# Designing a minibinder for a Nocardia YbaB/EbfC protein

The target is a YbaB/EbfC family nucleoid-associated protein from Nocardia.

Target sequence: MVITGEPARTDEMLLEQVDTLLMAFGVRRERMRELLDDLDRLRVEAVSDDGLVRVVVDADGAVVRTEVGAAALTGPSEALGAAFTEAAREAAAAARGRCAELLALLGSHVPVAGAEAALR

Starting minibinder: SYLDVIEDFMADLGRIVDRFDRIMEKLPDSEEAERARRRFVEEMPEIFKDVRELLRKFRRAEQ

The predicted pose of the binder on its target:
């Protein structure tokens, strides 16, 4: 919209709207970076049913730590392997849930009203 | 679904880009307009790179 006979005022209004859009873009960029940082720091643990194997995974479900209780070492090796698999799968499933929760925060973003008005 | 959330975020970014382009077409050349354009061009690739990384993480988590 152009104000008749006042081009400098129209330019000021457009420049203000540009600043609003740059701010809106910056907020979204910062939110995305915060989400990625939260995902990079995410650690989720699970323990096997017998309590003897603990597994910690990252956001990708990759194992970053394991702990095996001494009592697990006295049993058959197949039982230890099954306990690890159980704990790892459970940790990975929980990590997916946590990632979905973090991602949902991105979807709660509120538009900047001034930026939307600029295009009417 | 996570894809819906990411797609909505990308659509929102696209609307901001479209609005920016329309306003810049109306602005006469000036130092202010040039600074705004340069800032936007410098920042835009970073957020789309981050979106691609996010998509990779969630695609891996589903496998």
């Amino acid at each position: 919209m152009v104000i008749t006979g006042e081009p400098a005022r129209t330019d000021e209004m457009l420049l203000e709207q540009v600043d609003t859009l740059l701010m809106a873009f910056g907020v979204r960029r910062e939110r995305m970076r915060e989400l990625l940082d939260d995902l990079d720091r995410l650690r989720v643990e699970a323990v096997s049913d017998d309590g003897l194997v603990r597994v910690v995974v990252d956001a990708d479900g990759a194992v970053v730590r394991t702990e095996v209780g001494a009592a697990a070492l006295t049993g058959p090796s197949e039982a230890l392997g099954a306990a690890f698999t159980e704990a790892a799968r459970e940790a990975a499933a929980a990590a997916r849930g946590r990632c979905a929760e973090l991602l949902a925060l991105l979807g709660s973003h509120v538009p900047v009203a001034g930026a939307e008005a600029a295009l009417r | 679904s996570y894809l819906d959330v990411i797609e909505d975020f990308m659509a929102d970014l696209g609307r901001i880009v479209d609005r920016f382009d329309r306003i810049m077409e109306k602005l006469p050349d000036s130092e202010e307009a040039e600074r705004a354009r340069r800032r936007f061009v410098e920042e835009m690739p970073e957020i789309f790179k981050d979106v691609r990384e996010l998509l990779r993480k969630f695609r891996r988590a589903e496998q």

Every structure and binding outcome here is computed, not measured.

## 1. Val5→Leu

In the binder's first helix, Val5 rests against target Leu103. With leucine there, the mutant is predicted to bind more weakly than the starting design, which remains the baseline until a mutant beats it. Leu5 finds no steady partner, suggesting that the longer side chain fits this spot poorly.

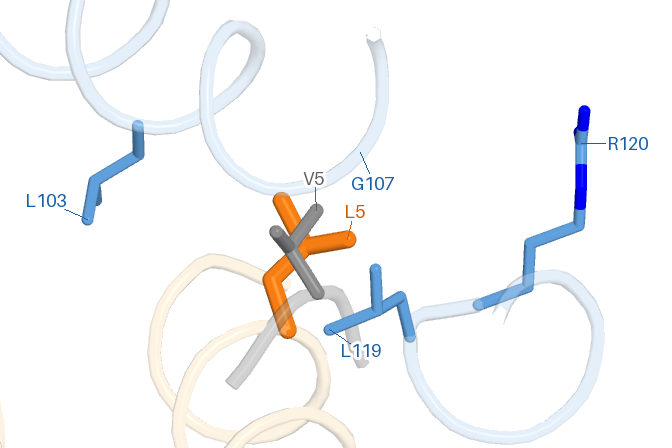
Val5→Leu, with the old side chain gray, the new one orange, and target Leu103, Gly107, Leu119 and Arg120 blue. Each close-up shows one of several predicted models, with close polar atoms joined by dashes; the discussion ignores those that don't recur across predictions.

## 2. Leu27→Val and Phe58→Val

Binder Leu27, in the connecting loop, touches target Leu14 and Leu15, while Phe58, in the second helix, meets target Cys99 and Leu103. Predicted affinity falls when both become valine. Val27 loses Leu15 and Val58 loses Cys99. Reduced hydrophobic contact at either site could be responsible.

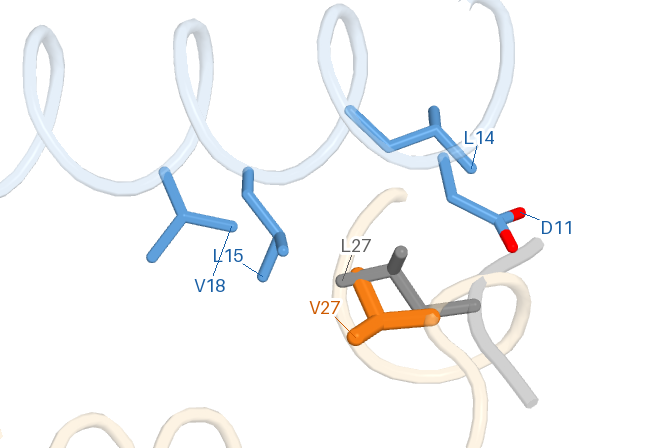
Leu27→Val beside target Asp11, Leu14, Leu15 and Val18.

## 3. Phe9→Tyr and Ala61→Tyr

Phe9, in the binder's first helix, lies against target Arg28, Met32 and Leu106. Ala61, in its tail, only grazes target Arg96. The calculation favors this mutant, and it becomes the baseline.

Tyr9 keeps the ring's contacts and adds a hydrogen bond to the backbone of Arg28. Tyr61 settles against Arg96, and neighboring binder Arg60 gains hydrogen bonds to the target backbone at Ala59 and Asp60. Either tyrosine, or both, may account for the gain.

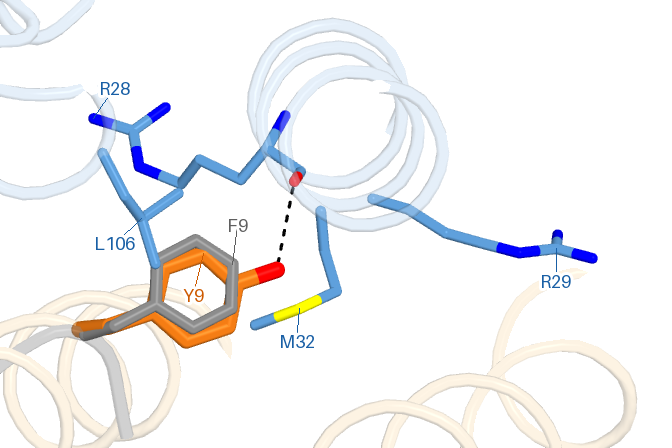
Phe9→Tyr among target Arg28, Arg29, Met32 and Leu106.

## 4. Ile16→Leu and Phe58→Val

Midway along the first helix, binder Ile16 nestles among target Leu21, Ala24, Phe25, Arg28 and Leu119. Binder Phe58 touches target Cys99 and Leu103. Predicted affinity is about unchanged, so neither change is kept. Leu16 gives up Leu21 and Leu119, and Val58 gives up Cys99. New contacts from binder Tyr2 and Val5 may compensate.

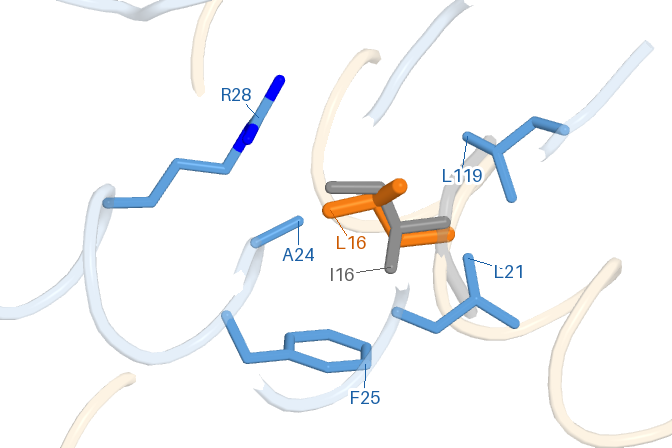
Ile16→Leu with target Leu21, Ala24, Phe25, Arg28 and Leu119.

## 5. Ile23→Ala and Asp50→Tyr

Binder Ile23, late in the first helix, contacts target Leu14, Gln17 and Val18. Asp50, in the second, touches target Met32 and Leu36 and forms a salt bridge with Arg33. The calculation has no clear preference, and the baseline stands. Ala23 hardly reaches its neighbors, while Tyr50 spreads across target Arg29, Met32, Arg33 and Leu36, perhaps offsetting the lost packing and salt bridge.

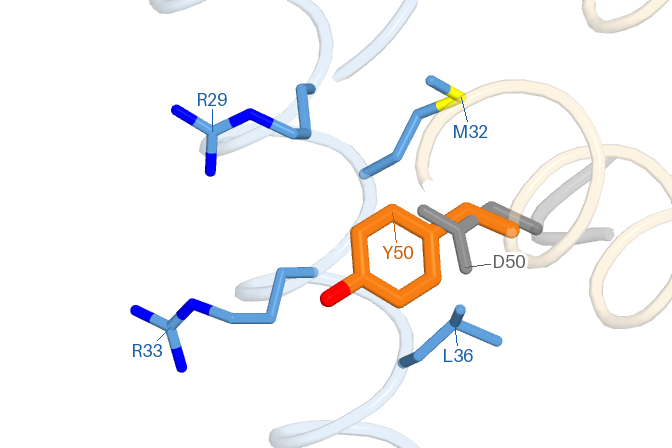
Asp50→Tyr near target Arg29, Met32, Arg33 and Leu36.

## 6. Tyr9→Ser and Ile16→Phe

Binder Tyr9 hydrogen-bonds to the backbone of target Arg28, and binder Ile16 fills the patch around target Leu21 and Phe25. This mutant is expected to be a far weaker binder. Its placement on the target is too uncertain to read contacts from. Removing a ring at 9 could leave a cavity, and adding one at 16 could crowd the interface.

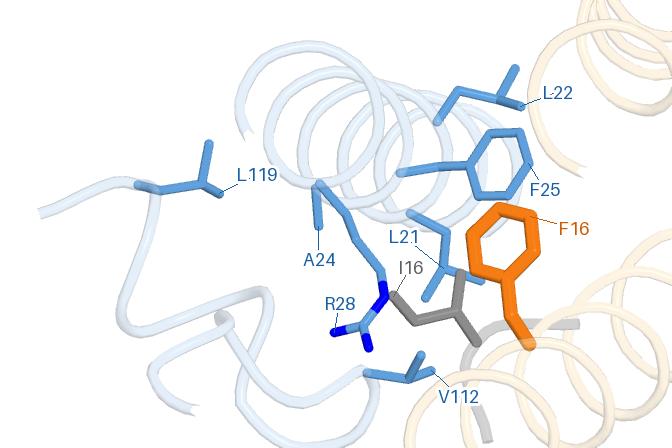
Ile16→Phe with target residues including Leu21, Ala24, Phe25 and Arg28.

## 7. Tyr9→Trp and Arg15→Leu

Binder Tyr9 sits against target Arg28, Met32 and Leu106, while Arg15, on the same binder helix, just brushes target Leu119. Predicted affinity falls sharply. Trp9 keeps the same neighbors but loses the backbone hydrogen bond, and Leu15 makes no lasting contact. The bulkier ring may fit badly, though the loss of arginine could also contribute.

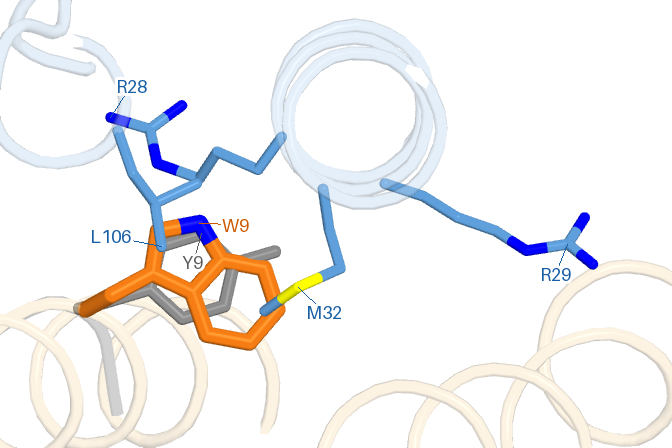
Tyr9→Trp among target Arg28, Arg29, Met32 and Leu106.

## 8. Arg39→Leu

Arg39, in the binder's second helix, leans on target Leu22. Leucine in its place is strongly disfavored by the calculation. Leu39 has no stable contact with the target, and distant binder Arg60 loses its hydrogen bonds to the target backbone. Arginine's reach probably matters, although the contacts hardly explain so large a drop.

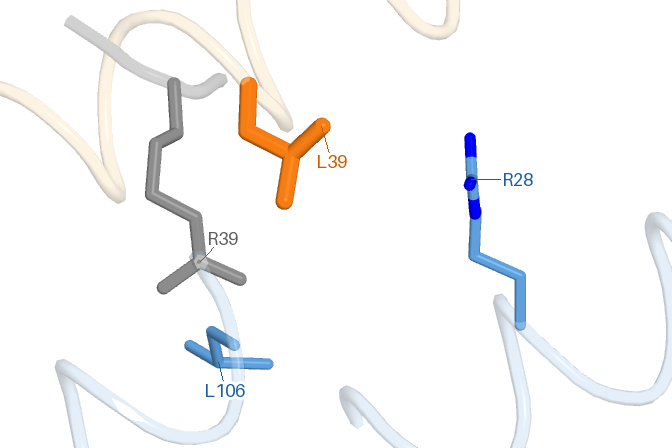
Arg39→Leu with target Arg28 and Leu106, the old binder laid onto the new pose.

## 9. Phe20→Ile

Binder Phe20, in the first helix, covers target Val18 and Leu22. The isoleucine mutant is predicted to bind much more weakly. Ile20 touches target Leu21 and Leu22 but leaves Val18. Binder Lys26 also loses target Leu14, and binder Phe40 loses target Phe25, so the ring at 20 seems to support the surrounding packing.

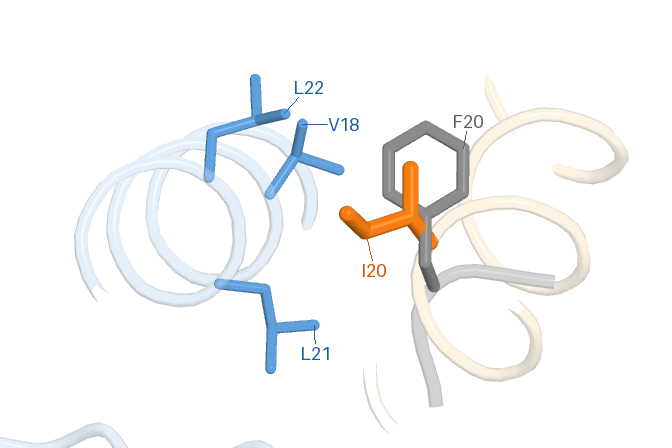
Phe20→Ile beside target Val18, Leu21 and Leu22.

## 10. Tyr9→Phe and Phe58→Ile

Binder Tyr9 bonds to the backbone of target Arg28, and binder Phe58 meets target Cys99 and Leu103. Together, the changes yield what is expected to be a weaker binder. Phe9 retains the packing without the hydrogen bond, while Ile58 keeps only Leu103. That fits a useful role for the tyrosine hydroxyl but does not isolate it.

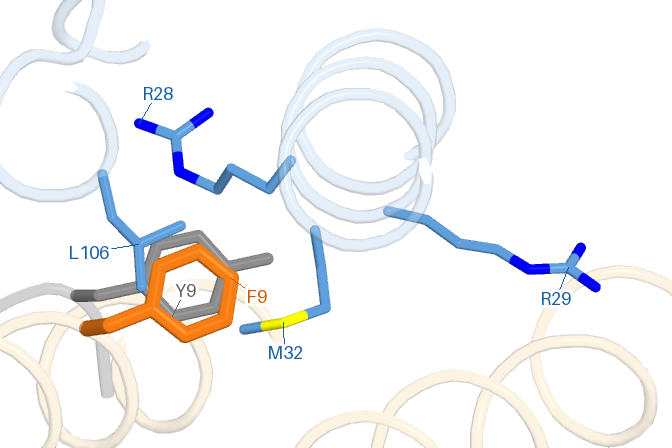
Tyr9→Phe among target Arg28, Arg29, Met32 and Leu106.

## 11. Arg39→Tyr and Leu54→His

On the binder's second helix, Arg39 touches target Leu22, and Leu54 sits among target Met32, Leu35, Leu36 and Leu103. The calculation heavily disfavors this pair and produces no reliable binding arrangement. Polar histidine may suit that oily patch poorly, but replacing Arg39 alone is already costly in mutant 8.

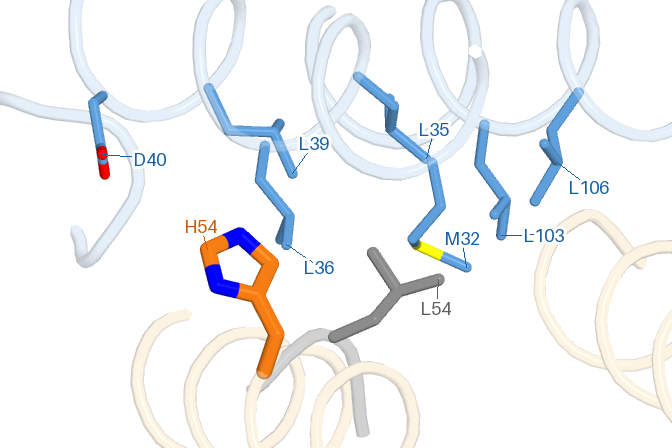
Leu54→His, laid onto the earlier design's pose, near target Met32, Leu35, Leu36 and Leu103.

## 12. Leu13→Gly and Lys26→Trp

On the binder's first helix, Leu13 presses against target Phe25 and Arg28, and Lys26 against target Leu14. Predicted affinity drops steeply, and the complex cannot be modelled with confidence. Glycine removes a hydrophobic side chain and tends to destabilize helices, making it a plausible cause, though the large tryptophan may share the blame.

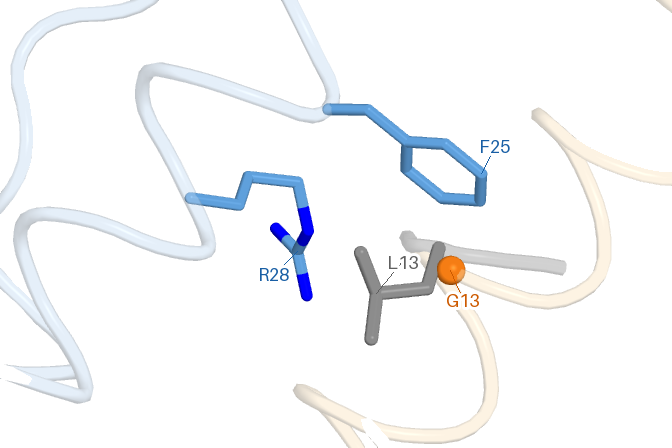
Leu13→Gly beside target Phe25 and Arg28.

## 13. Leu13→His and Lys26→Gln

The same binder positions, facing target Phe25, Arg28 and Leu14, now receive polar side chains. Much weaker binding is predicted. His13 keeps Phe25 but loses Arg28, and Gln26 only skims Leu14. A new salt bridge between binder Glu46 and target Arg29 does not rescue the mutant. Position 13 probably needs hydrophobic bulk, although it is never changed alone.

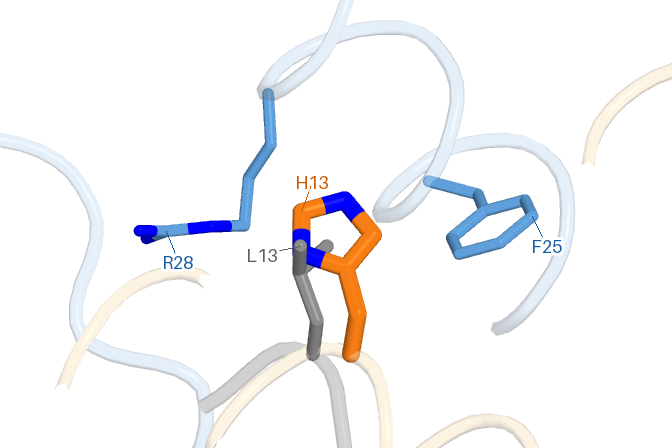
Leu13→His beside target Phe25 and Arg28.

## 14. Asp50→Ile

Binder Asp50 pairs with target Arg33 and touches Met32 and Leu36. Isoleucine here is disfavored by the calculation. It contacts the same residues but cannot form the salt bridge. Its packing apparently fails to repay that loss, whereas the broader tyrosine in mutant 5 may manage to.

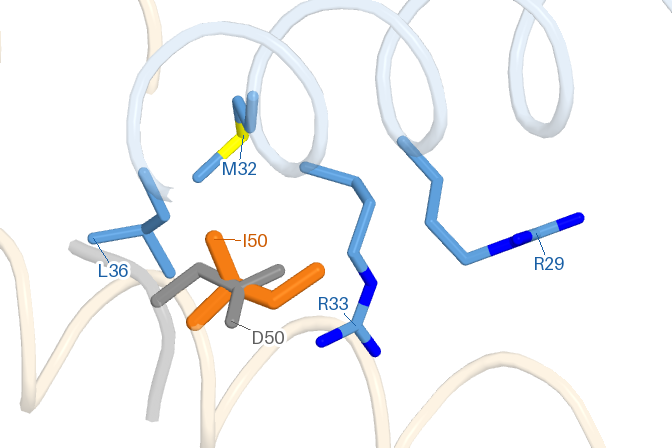
Asp50→Ile near target Arg29, Met32, Arg33 and Leu36.

## 15. Tyr2→Met and Leu54→Ala

Tyr2, at the start of the binder's first helix, touches target Leu103. Binder Leu54 contacts target Met32, Leu35, Leu36 and Leu103. This mutant is predicted to bind more tightly, and both changes join the baseline.

Met2 reaches target Arg96, Ala100 and Leu103. Ala54 keeps only Met32, but binder Phe58 gains target Leu39, and binder Glu53 no longer sits close to the like-charged target Asp40. Flexible methionine may fit better, or alanine may let the second helix settle; the two effects cannot be separated.

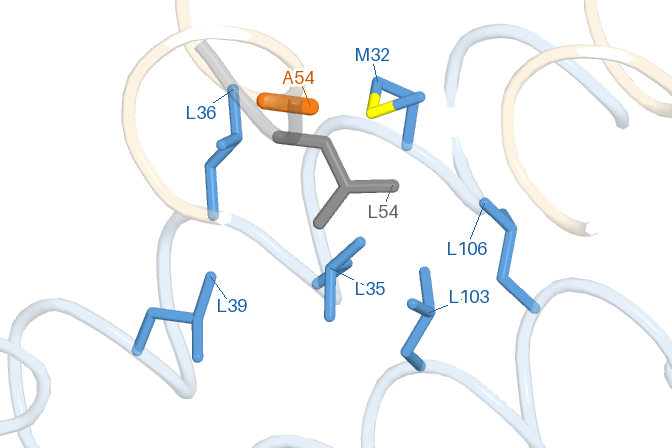
Leu54→Ala with target Met32, Leu35, Leu36, Leu39, Leu103 and Leu106.

## 16. Met44→Arg and Lys57→Leu

In the binder's second helix, Met44 rests on target Phe25, while Lys57 touches target Leu39 and forms a salt bridge with target Asp60. Predicted affinity holds roughly level, and the baseline stays. Arg44 scarcely meets Phe25, and Leu57 lies against target Leu39, Ala59 and Asp60 without the charge pairing. Its added packing may balance the losses.

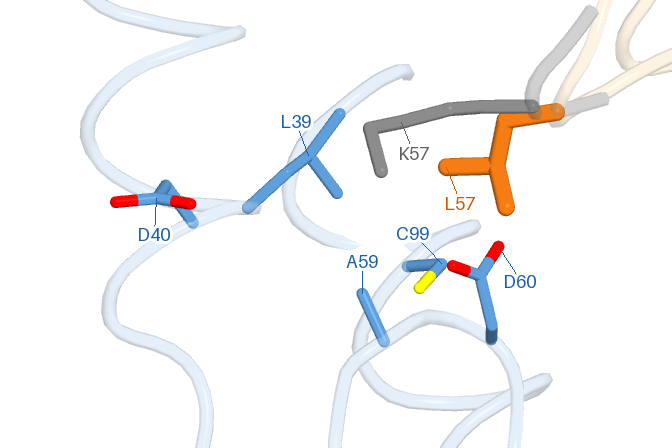
Lys57→Leu near target Leu39, Asp40, Ala59, Asp60 and Cys99.

## 17. Lys57→Arg

Binder Lys57, which contacts target Leu39 and Asp60, now changes alone to another positive residue. Predicted affinity rises, making this the new baseline. Arg57 preserves those contacts and adds a salt bridge to target Asp40. Its broad guanidinium group likely spans the two acidic side chains better than lysine's amine can.

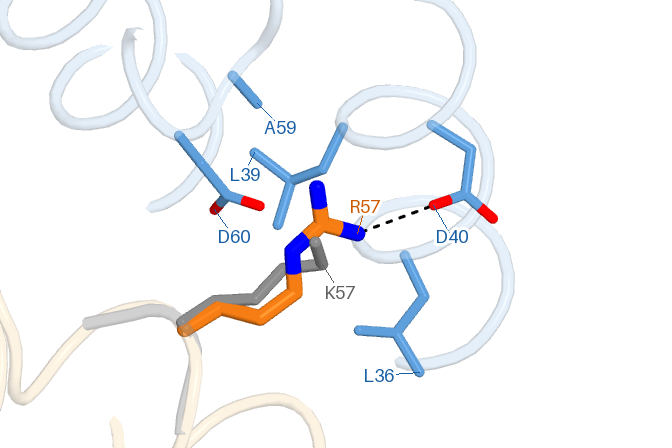
Lys57→Arg near target Leu36, Leu39, Asp40, Ala59 and Asp60.

## 18. Val5→His and Ile23→Leu

Binder Val5 meets target Leu103, and binder Ile23 meets target Leu14, Gln17 and Val18. The mutant is expected to be a weaker binder. His5 adds target Ala104, while Leu23 trades Leu14 for target Leu21, which binder Ile16 loses. Either that reshuffling or extra bulk at position 5, as in mutant 1, could be the cause.

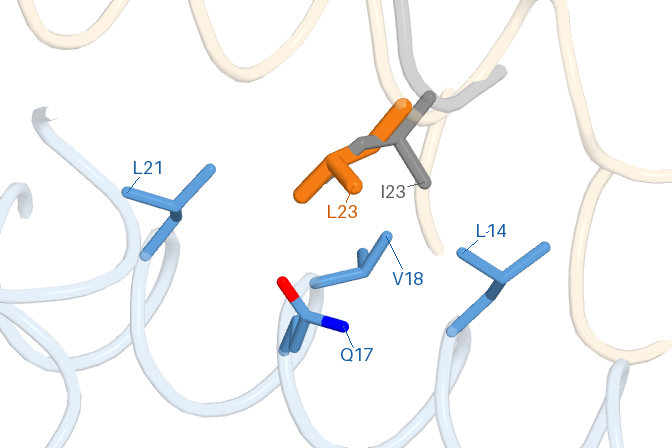
Ile23→Leu beside target Leu14, Gln17, Val18 and Leu21.

## 19. Ile16→Leu and Pro28→Ser

Binder Ile16 touches target Leu21, Ala24, Phe25, Arg28 and Leu119, and Pro28, in the binder's loop, rests on target Asp11. The calculation finds little difference, so neither change is carried forward. Leu16 loses Leu119, while Ser28 hydrogen-bonds to Asp11. As in mutant 4, leucine seems tolerable at 16.

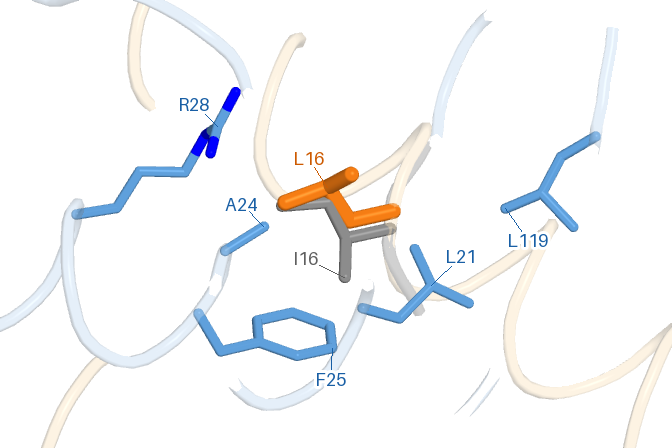
Ile16→Leu with target Leu21, Ala24, Phe25, Arg28 and Leu119.

## What this target wants from a binder

The best design is mutant 17, carrying Tyr2→Met, Phe9→Tyr, Leu54→Ala, Lys57→Arg and Ala61→Tyr. It is predicted to bind far more tightly than the starting design, with a confidently modelled interface.

Final minibinder: SMLDVIEDYMADLGRIVDRFDRIMEKLPDSEEAERARRRFVEEMPEIFKDVREALRRFRRYEQ

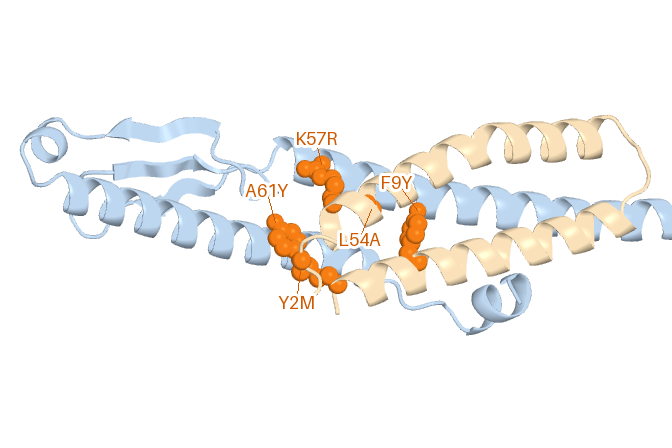
The final complex, with the target pale blue, the binder pale orange and the side chains that differ from the start as orange spheres.

The predictions favor a hydrophobic face along the target helix from Leu14 to Leu36. The binder's first helix supplies much of it, with tyrosine at 9 for packing and a backbone hydrogen bond, leucine at 13, isoleucine or leucine at 16, and phenylalanine at 20. The long binder Arg39 joins them at target Leu22.

Farther along, they favor complementary charges: binder Asp50 opposite target Arg33, and binder Arg57 between target Asp40 and Asp60. Flexible Met2, small Ala54 and aromatic Tyr61 also belong to the favored binder, though each arrives with a partner change.

The clearest changes to avoid are Phe20→Ile and Arg39→Leu, followed by Val5→Leu and Asp50→Ile. With less certainty about the cause, the paired mutants also argue against serine or tryptophan at binder position 9, glycine or histidine at 13, phenylalanine at 16 and histidine at 54.